Engineer: The target is a methyltransferase type 11 domain-containing protein from Alphaproteobacteria.

Target sequence: MTRIWVGSDGATIYSETTVLADRTGGWLVRAGMNRGNARLNGYALDQVHLVPVDRAVEVGFGGAVLLPQLIREAAFVCGVDRSQDVVNAASHRFADAVRVGRAEFRTGLVEDLPLPDSTFDKALSVHTVYFWQSLRAGSAELHRVLKPGGRVVLGFLPKAHMDRMNMPADIFTPREPDEVIAALREAGFSDPEVRRPSTETAWLVVTGTRR

Starting nanobody, numbered sequentially along the chain: EVQLVESGGGVVQPGGSLRLSCAASGFTLSSYRMYWYRQAAGIERELIASIGRFRSTYYVDSVKGRFTISRDNSENTMYLQMNSLRAEDTGLYYCARASDKPPPATPYGMDELLYWGQGTLVTVSS

The predicted pose of the binder on its target:
């Protein structure tokens, strides 16, 4: 059954094929219906502070809109998504990078990442916190897989803005920035903070550093 | 062809200031995260600052508060303003961008991961 959403304007209609999630739990690429997503993706990546020798992980990479840039700018990129179909698609699309050891894709949940301790310099997840079963568990896993000095960036629409979009509550759990910050702090990240380009911007990122 | 040309180095007394420039050609500078590295004699090049596509900046602790990275998109040029210079800041300063070339599998170093300029020498002498 195709699910349909109505946007904040009361007239824009979204379907499962044009929304970030489907009933199988994977992220799907949104058609270019929301230019704000491109700006959030670019800003979130900017806030990662990539260094070319970095090992980076993107959790919930969905339609892989960030993966080309990550693979170009980091020494190694691991993508983790809960959907096997999404993982298979990325493995085919980026097969050359996988073959030469520049990329790897795995199926997993943010609450139980299929990754070793202290392996990554940078972790990034955009538009996924609404689908985490537990902010606490997901934040602990991101902390675990990052090296000391590693940085996490989580990009999302805060609850105040998401509530105006009438998103289905059985699929999306809107999050307050403060609860995301609290979860990162509880997991051991130092100085978690909110970043956004301006006070007019609806979306934001939350960043943190593992010490 | 990607080219990066640093300028603005020179000799300065401790406590002094210098402004370095990095002129880019062959690509649009604002489409990439850009880096400043420095190299003291006998030491590997070290990252000191970077600026991203949305102007997010990063500084290593040893220069934070003293150095400011910026860019002018209309001139396709990146800058490093260096204040309160110390003897330890002496070295060759390079601007850099991530390479488009796939590196060899492993091992690989900075030469395989980055495009570099020729460097500009900064000497802080007492």
């Amino acid at each position: 059954m195709t699910r349909i959403w109505v946007g904040s304007d009361g007239a824009t209609i979204y379907s499962e094929t044009t929304v970030l999630a489907d009933r199988t739990g994977g992220w799907l690429v949104r058609a270019g219906m929301n230019r704000g997503n491109a700006r959030l993706n670019g800003y979130a990546l900017d806030q990662v502070h990539l260094v070319p020798v970095d090992r980076a992980v993107e959790v919930g990479f969905g339609g892989a809109v960030l993966l080309p840039q990550l693979i170009r700018e980091a020494a190694f990129v691991c993508g983790v998504d809960r959907s096997q179909d999404v993982v298979n698609a990325a493995s085919h699309r980026f097969a050359d990078a996988v073959r030469v050891g520049r990329a790897e894709f795995r199926t997993g949940l943010v609450e139980d990442l299929p990754l070793p301790d202290s392996t990554f310099d940078k972790a990034l997840s955009v538009h996924t916190v609404y689908f985490w079963q537990s902010l606490r568990a997901g934040s602990a896993e991101l902390h675990r897989v990052l090296k000391p000095g590693g940085r996490v960036v989580l990009g999302f629409l805060p609850k105040a803005h998401m509530d105006r979009m009438n998103m289905p509550a059985d699929i999306f759990t809107p999050r307050e920035p403060d609860e995301v910050i609290a979860a990162l702090r509880e997991a051991g990240f130092s100085d978690p903070e909110v970043r956004r380009p301006s006070t007019e911007t609806a979306w934001l990122v939350v960043t943190g550093t593992r010490r | 062809e990607v080219q990066l040309v640093e300028s603005g180095g020179g000799v300065v007394q401790p406590g002094g200031s210098l402004r370095l420039s990095c002129a880019a050609s062959g690509f649009t500078l604002s489409s990439y995260r850009m880096y400043w590295y420095r190299q003291a004699a006998g030491i590997e090049r070290e990252l000191i600052a970077s600026i991203g596509r949305f102007r997010s900046t990063y500084y290593v602790d040893s220069v934070k508060g003293r150095f400011t990275i910026s860019r002018d998109n209309s001139e396709n040029t990146m800058y490093l303003q260096m204040n309160s210079l110390r003897a330890e800041d002496t070295g060759l300063y390079y601007c850099a961008r991530a390479s488009d070339k796939p590196p060899p599998a492993t091992p690989y170093g900075m030469d395989e991961l980055l495009y570099w300029g020729q460097g500009t020498l900064v000497t802080v002498s007492s």

Analyst: All structures here, and all judgments of whether binding rises, falls or holds, are computed rather than measured.

Engineer: Is the binder's L113Y variant worth pursuing for binding?

Analyst: Not for binding, which is predicted to be about the same, so L113 stays. This CDR3 leucine rests against target P52 and V53, while tyrosine keeps only P52. Elsewhere, binder P103 gains contacts with target E73, A74 and R102, and binder Y108 leaves target A75. The gains and losses may cancel.

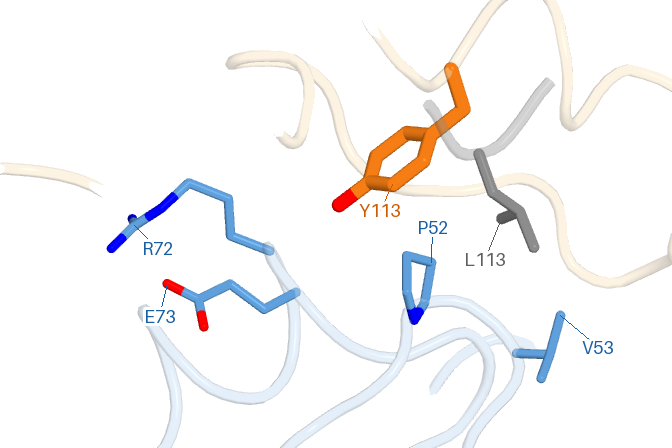
L113Y near target P52, V53, R72 and E73, with the old side chain gray, the new one orange and target residues blue. The close-ups each come from a single predicted structure, whose polar contacts are dashed; only those that persist from model to model count as bonds in the text.

Engineer: Does P104W improve complementarity at the interface?

Analyst: Yes, predicted binding improves, making this the best design so far. The CDR3 proline has no steady target contact, whereas the larger tryptophan reaches target D96. Neighbouring binder P103 now touches target I71 and trades packing against target R102 for a backbone hydrogen bond, while binder Y108 loses its hydrogen bond to target A75. Either the added surface or the rearranged loop could explain the gain.

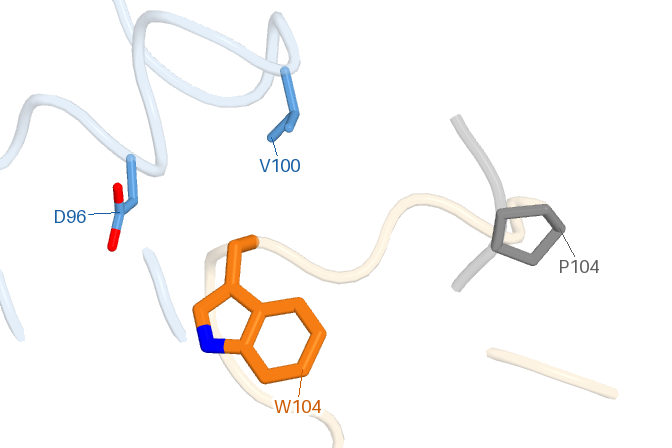
P104W with target D96 and V100, the old binder laid onto the new pose.

Engineer: Can you tell me whether adding D111I improves affinity?

Analyst: Predicted affinity drops sharply, so D111 stays. This CDR3 aspartate has no steady partner on the target, and the variant cannot be placed reliably, so contacts don't explain the loss. Possibly the loop needs a small polar residue here to hold its shape.

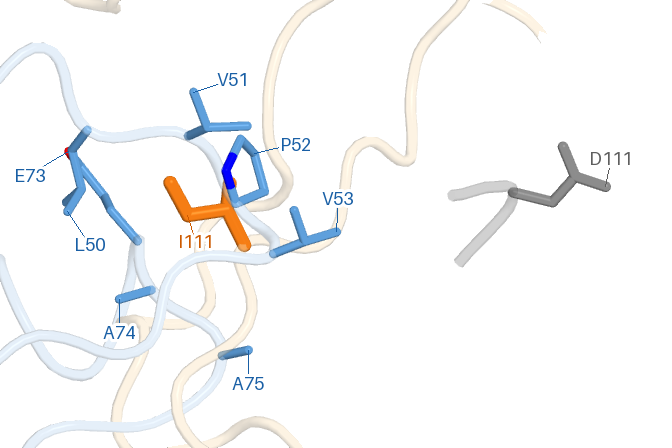
D111I laid onto the earlier design's pose, near target P52, V53, E73 and A74.

Engineer: What's the binding outcome of L113Y now that W104 is present?

Analyst: A predicted reduction, so leucine stays. Tyrosine again keeps target P52 and loses V53, this time adding a hydrogen bond to target R102. It helps in neither background, which suggests that a bulkier, more polar ring offers no advantage on this nonpolar patch.

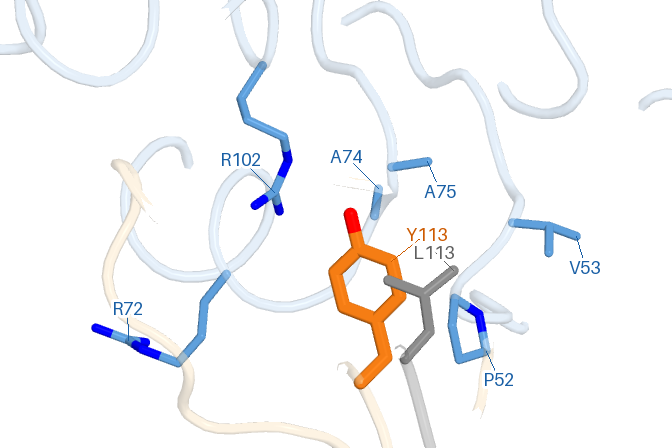
L113Y with target P52, V53 and R102.

Engineer: Should G52R go into the affinity-maturation round?

Analyst: No, it is predicted to undermine binding severely. Binder G52, in CDR2, only grazes target D46, and the arginine variant has no dependable modelled position on the target. A positive charge might seem to suit that aspartate, but there is probably too little room for a long side chain.

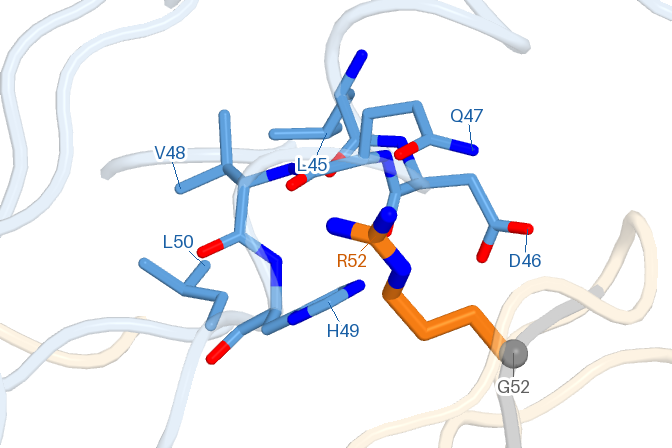
G52R laid onto the earlier design's pose, near target D46, Q47, H49 and L50.

Engineer: Does Y58D impair binding?

Analyst: No, it improves predicted binding and joins P104W in the best design so far. At this CDR2 position, both tyrosine and aspartate lie against target H49. A carboxylate can suit a neighbouring histidine, but no new hydrogen bond or salt bridge appears, so the contacts leave the gain unexplained.

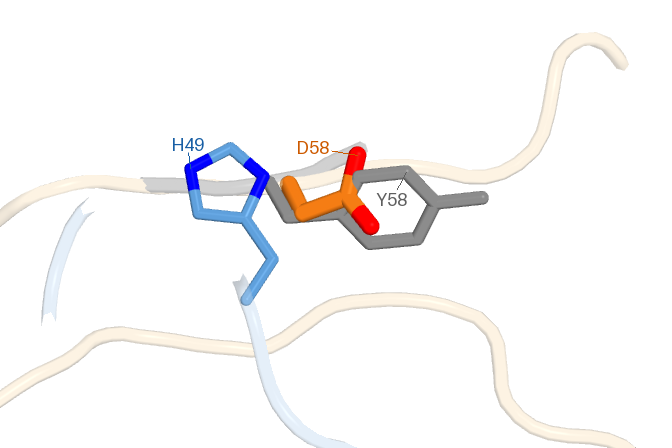
Y58D beside target H49.

Engineer: Is L114Y worth pursuing?

Analyst: Yes, it is predicted to bind better, and the best design so far becomes P104W+Y58D+L114Y. Both side chains at this CDR3 position sit against target P52. Aromatic rings often stack well on proline, which may explain the gain even though binder Y35 stops packing against target L50.

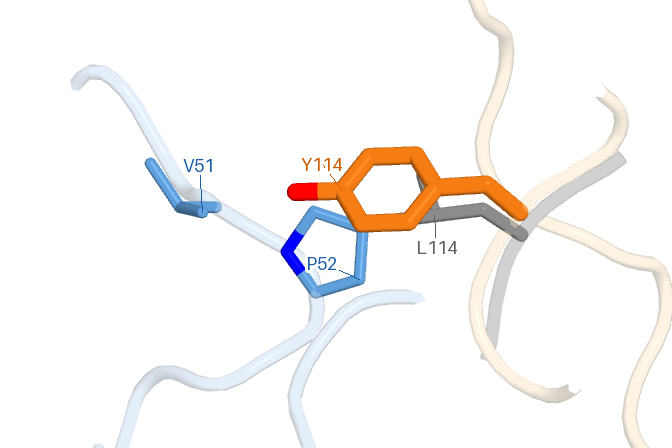
L114Y with target V51 and P52.

Engineer: Does G52E improve the fit to the target?

Analyst: No, modelled binding worsens greatly, and glycine stays. Where glycine barely meets the target, glutamate presses against target D46 and H49, bringing two negative charges together. Binder R33 loses its contacts with both residues and shifts to target L50 and E73, while binder R53 takes up a salt bridge with target D46. Since both charges fare badly at this position, crowding is the likely shared problem, with repulsion perhaps adding to it here.

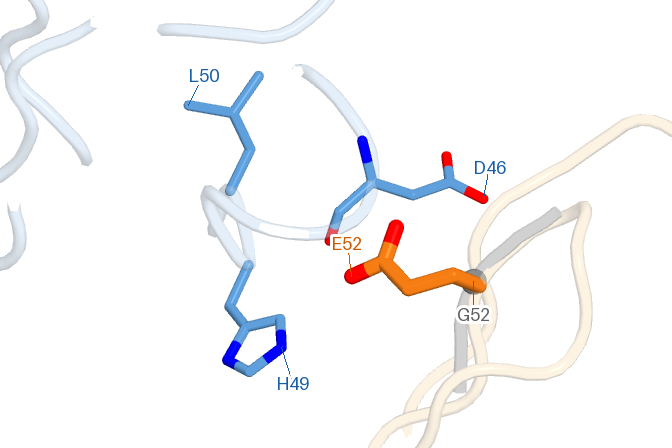
G52E with target D46, H49 and L50.

Engineer: Does K101Y improve affinity for the target?

Analyst: No, predicted affinity is steady, so K101 stays. This CDR3 lysine hydrogen-bonds to the backbone of target R72 but lies near the similarly positive target R102. Tyrosine only brushes both, so losing the bond may offset relieving the repulsion. Small packing changes elsewhere, including binder D100 meeting target R72 and binder Y35 leaving target P52, bring no clear net benefit.

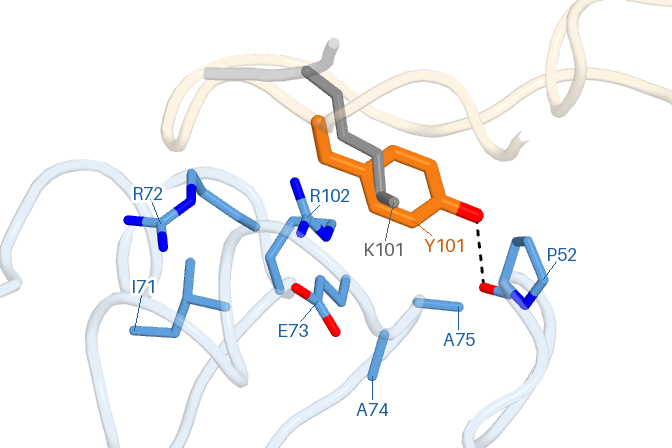
K101Y with target P52, R72 and R102.

Engineer: What happens to binding with R33K?

Analyst: A large predicted reduction, so arginine stays. Binder R33, in CDR1, forms a salt bridge with target D46, hydrogen-bonds to its backbone and leans on target H49. Lysine touches target H49 and L50 but loses the links to D46. Positive charge alone seems insufficient: arginine's longer reach and broad guanidinium group can engage side chain and backbone together.

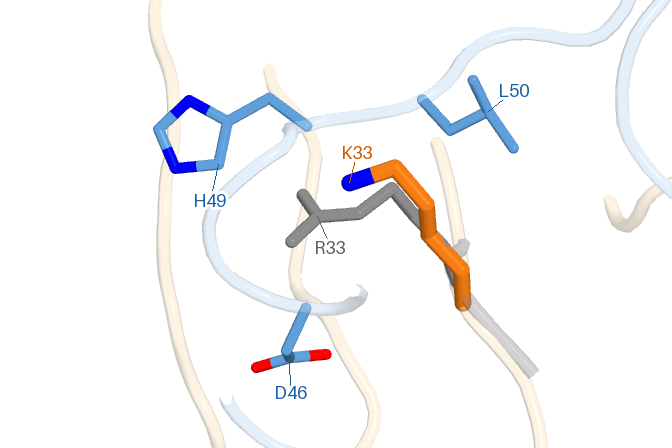
R33K with target D46, H49 and L50.

Engineer: Does S56G belong in the maturation round?

Analyst: No, it is expected to weaken binding. Binder S56, in CDR2, nestles against target D46, bonds to it through the binder's backbone, and hydrogen-bonds to target Q47 and H49. Glycine keeps only the backbone bond, which suggests that serine's small hydroxyl side chain does useful work.

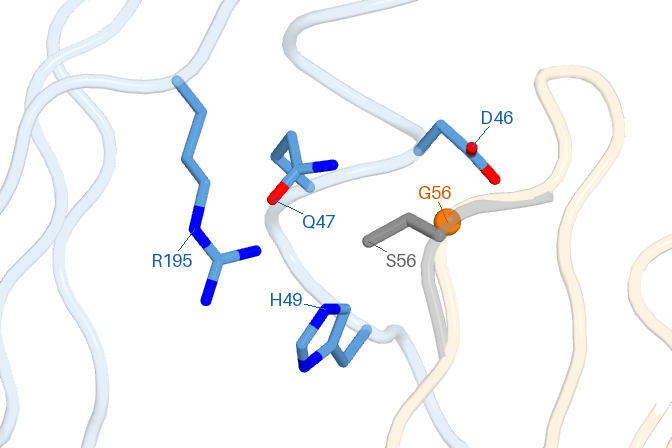
S56G with target D46, Q47, H49 and R195.

Engineer: Does R33G impair binding?

Analyst: Yes, predicted binding is badly impaired, and the substitution is dropped. Glycine loses arginine's hold on target D46 and H49 and makes no steady contact of its own. Binder R53 gains a salt bridge with target E73, which apparently cannot compensate.

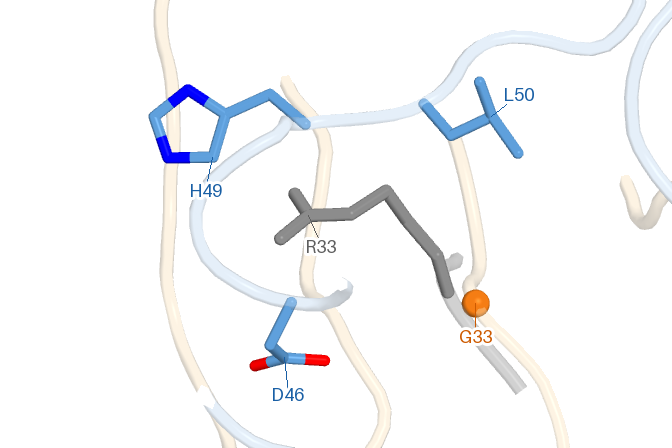
R33G with target D46, H49 and L50.

Engineer: Is R53K worth taking further?

Analyst: Not for binding, which is about unchanged in the prediction, so R53 stays. In the best design so far, this CDR2 residue hydrogen-bonds to target D46 through its own backbone, and lysine does the same. That probably explains why the swap is tolerated here and costly at binder position 33, where the side chain makes the bonds.

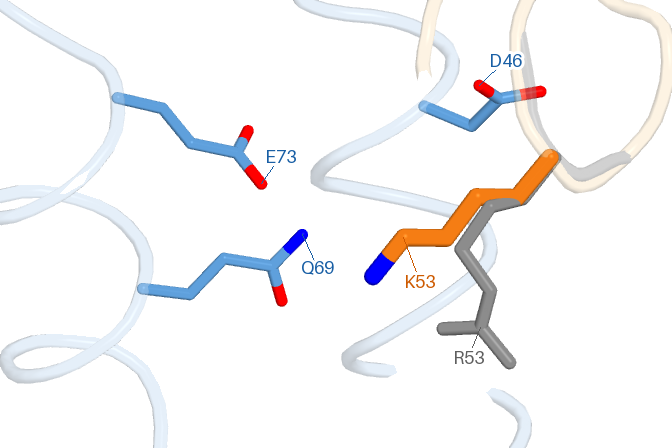
R53K with target D46, Q69 and E73.

Engineer: Does F54Y improve complementarity?

Analyst: No, computed binding is about the same, and F54 is retained. Either ring at this CDR2 position lies against G42, Y43 and D46 on a target helix, and the binder's backbone bond to D46 persists. The shared ring seems to be what counts, as the added hydroxyl finds no partner on the target.

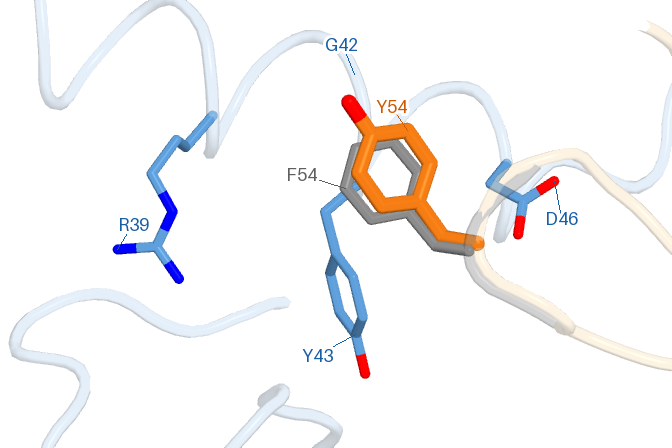
F54Y with target R39, G42, Y43 and D46.

Engineer: Can you tell me whether the reversal D58Y improves affinity?

Analyst: Predicted affinity holds steady, so D58 stays. Both residues touch target H49, and with tyrosine, binder S56 also settles against target Q47. This tempers the earlier step: aspartate's advantage does not reappear in the design carrying Y114, and the contacts don't say why.

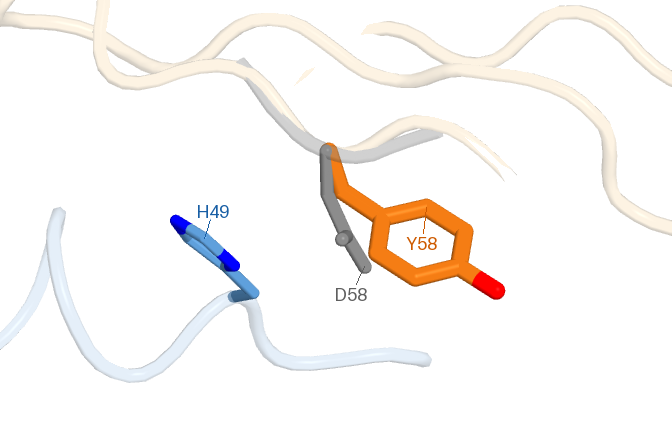
D58Y beside target H49.

Engineer: What's the binding outcome of S56L?

Analyst: A predicted reduction, so serine stays. Leucine rests against target Y43, D46 and Q47 but gives up the hydrogen bonds to D46, Q47 and H49. Binder Y35 regains packing with target L50, and binder R53 its salt bridge with target E73, without making up the difference. Together with glycine, this suggests that the site favors hydrogen bonding over nonpolar bulk.

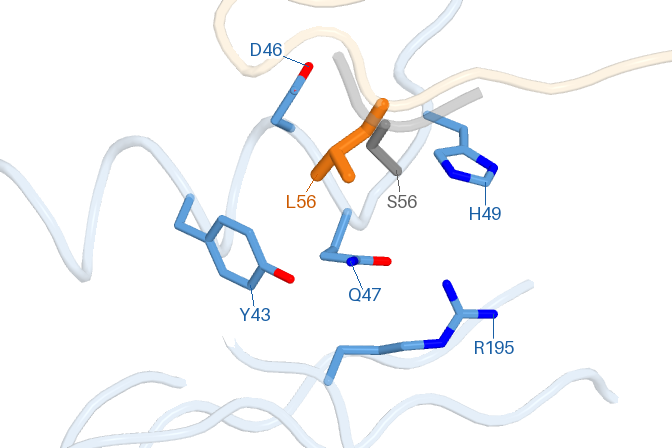
S56L with target Y43, D46, Q47 and H49.

Engineer: Should K101F go into the maturation round?

Analyst: It's optional, since predicted binding seems unaffected, and the best design so far keeps K101. Phenylalanine only skims target R72, losing both lysine's hydrogen bond there and its like-charge encounter with target R102. Binder R53 gains a salt bridge with target E73, and binder P103 meets target A97. As with tyrosine, the changes may balance out.

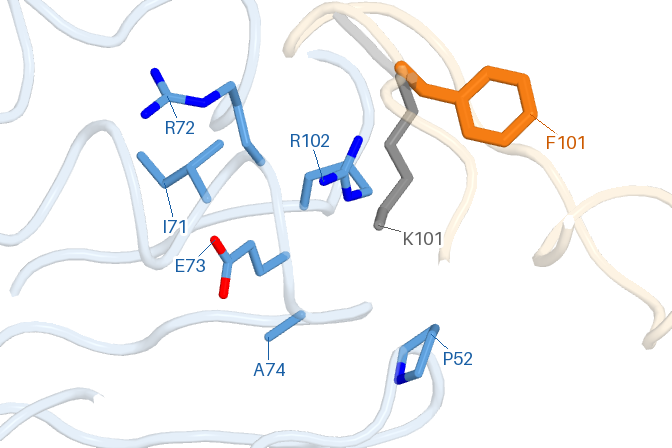
K101F with target R72, E73 and R102.

Engineer: Which design comes out best overall?

Analyst: P104W+Y58D+L114Y. It is predicted to bind far better than the start, and its interface is modelled with confidence.

Its sequence: EVQLVESGGGVVQPGGSLRLSCAASGFTLSSYRMYWYRQAAGIERELIASIGRFRSTDYVDSVKGRFTISRDNSENTMYLQMNSLRAEDTGLYYCARASDKPPWATPYGMDELYYWGQGTLVTVSS

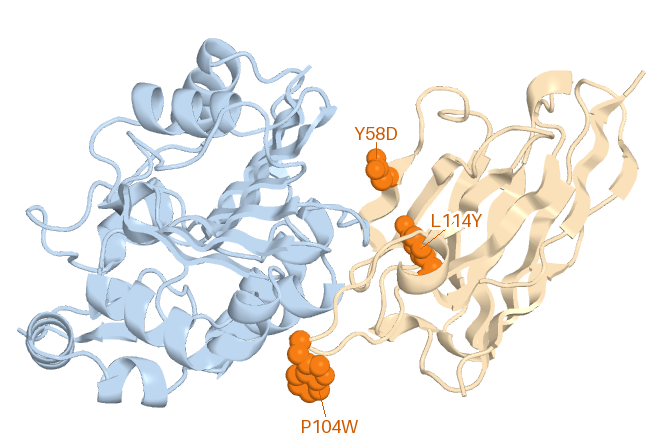
The whole final complex, target pale blue and binder pale orange, with the side chains of P104W+Y58D+L114Y as orange spheres.

Engineer: What does this target want from a binder?

Analyst: The predictions favor a precise polar fit around target D46, Q47 and H49. That means arginine at binder position 33 to engage D46, serine at 56 for its hydrogen bonds, and glycine at 52, probably to leave room. Binder position 54 accepts phenylalanine or tyrosine against the target helix, and position 53 accepts arginine or lysine. Aspartate at binder position 58 has an edge in only one background.

They also favor covering the nonpolar stretch of target V51, P52 and V53 with binder Y35, L113 and Y114, although Y35 itself is never varied. Tryptophan is preferred to proline at binder position 104, but its contact with target D96 is not a steady feature of the final model, so it may act through loop shape. Binder position 101 tolerates lysine or either aromatic residue tried.

In the binder, the predictions argue most strongly against replacing R33, even with lysine, putting a long charged side chain at 52, or changing D111 to isoleucine, despite that aspartate's lack of steady target contact. They also disfavor glycine or leucine at 56 and, alongside W104, tyrosine at 113.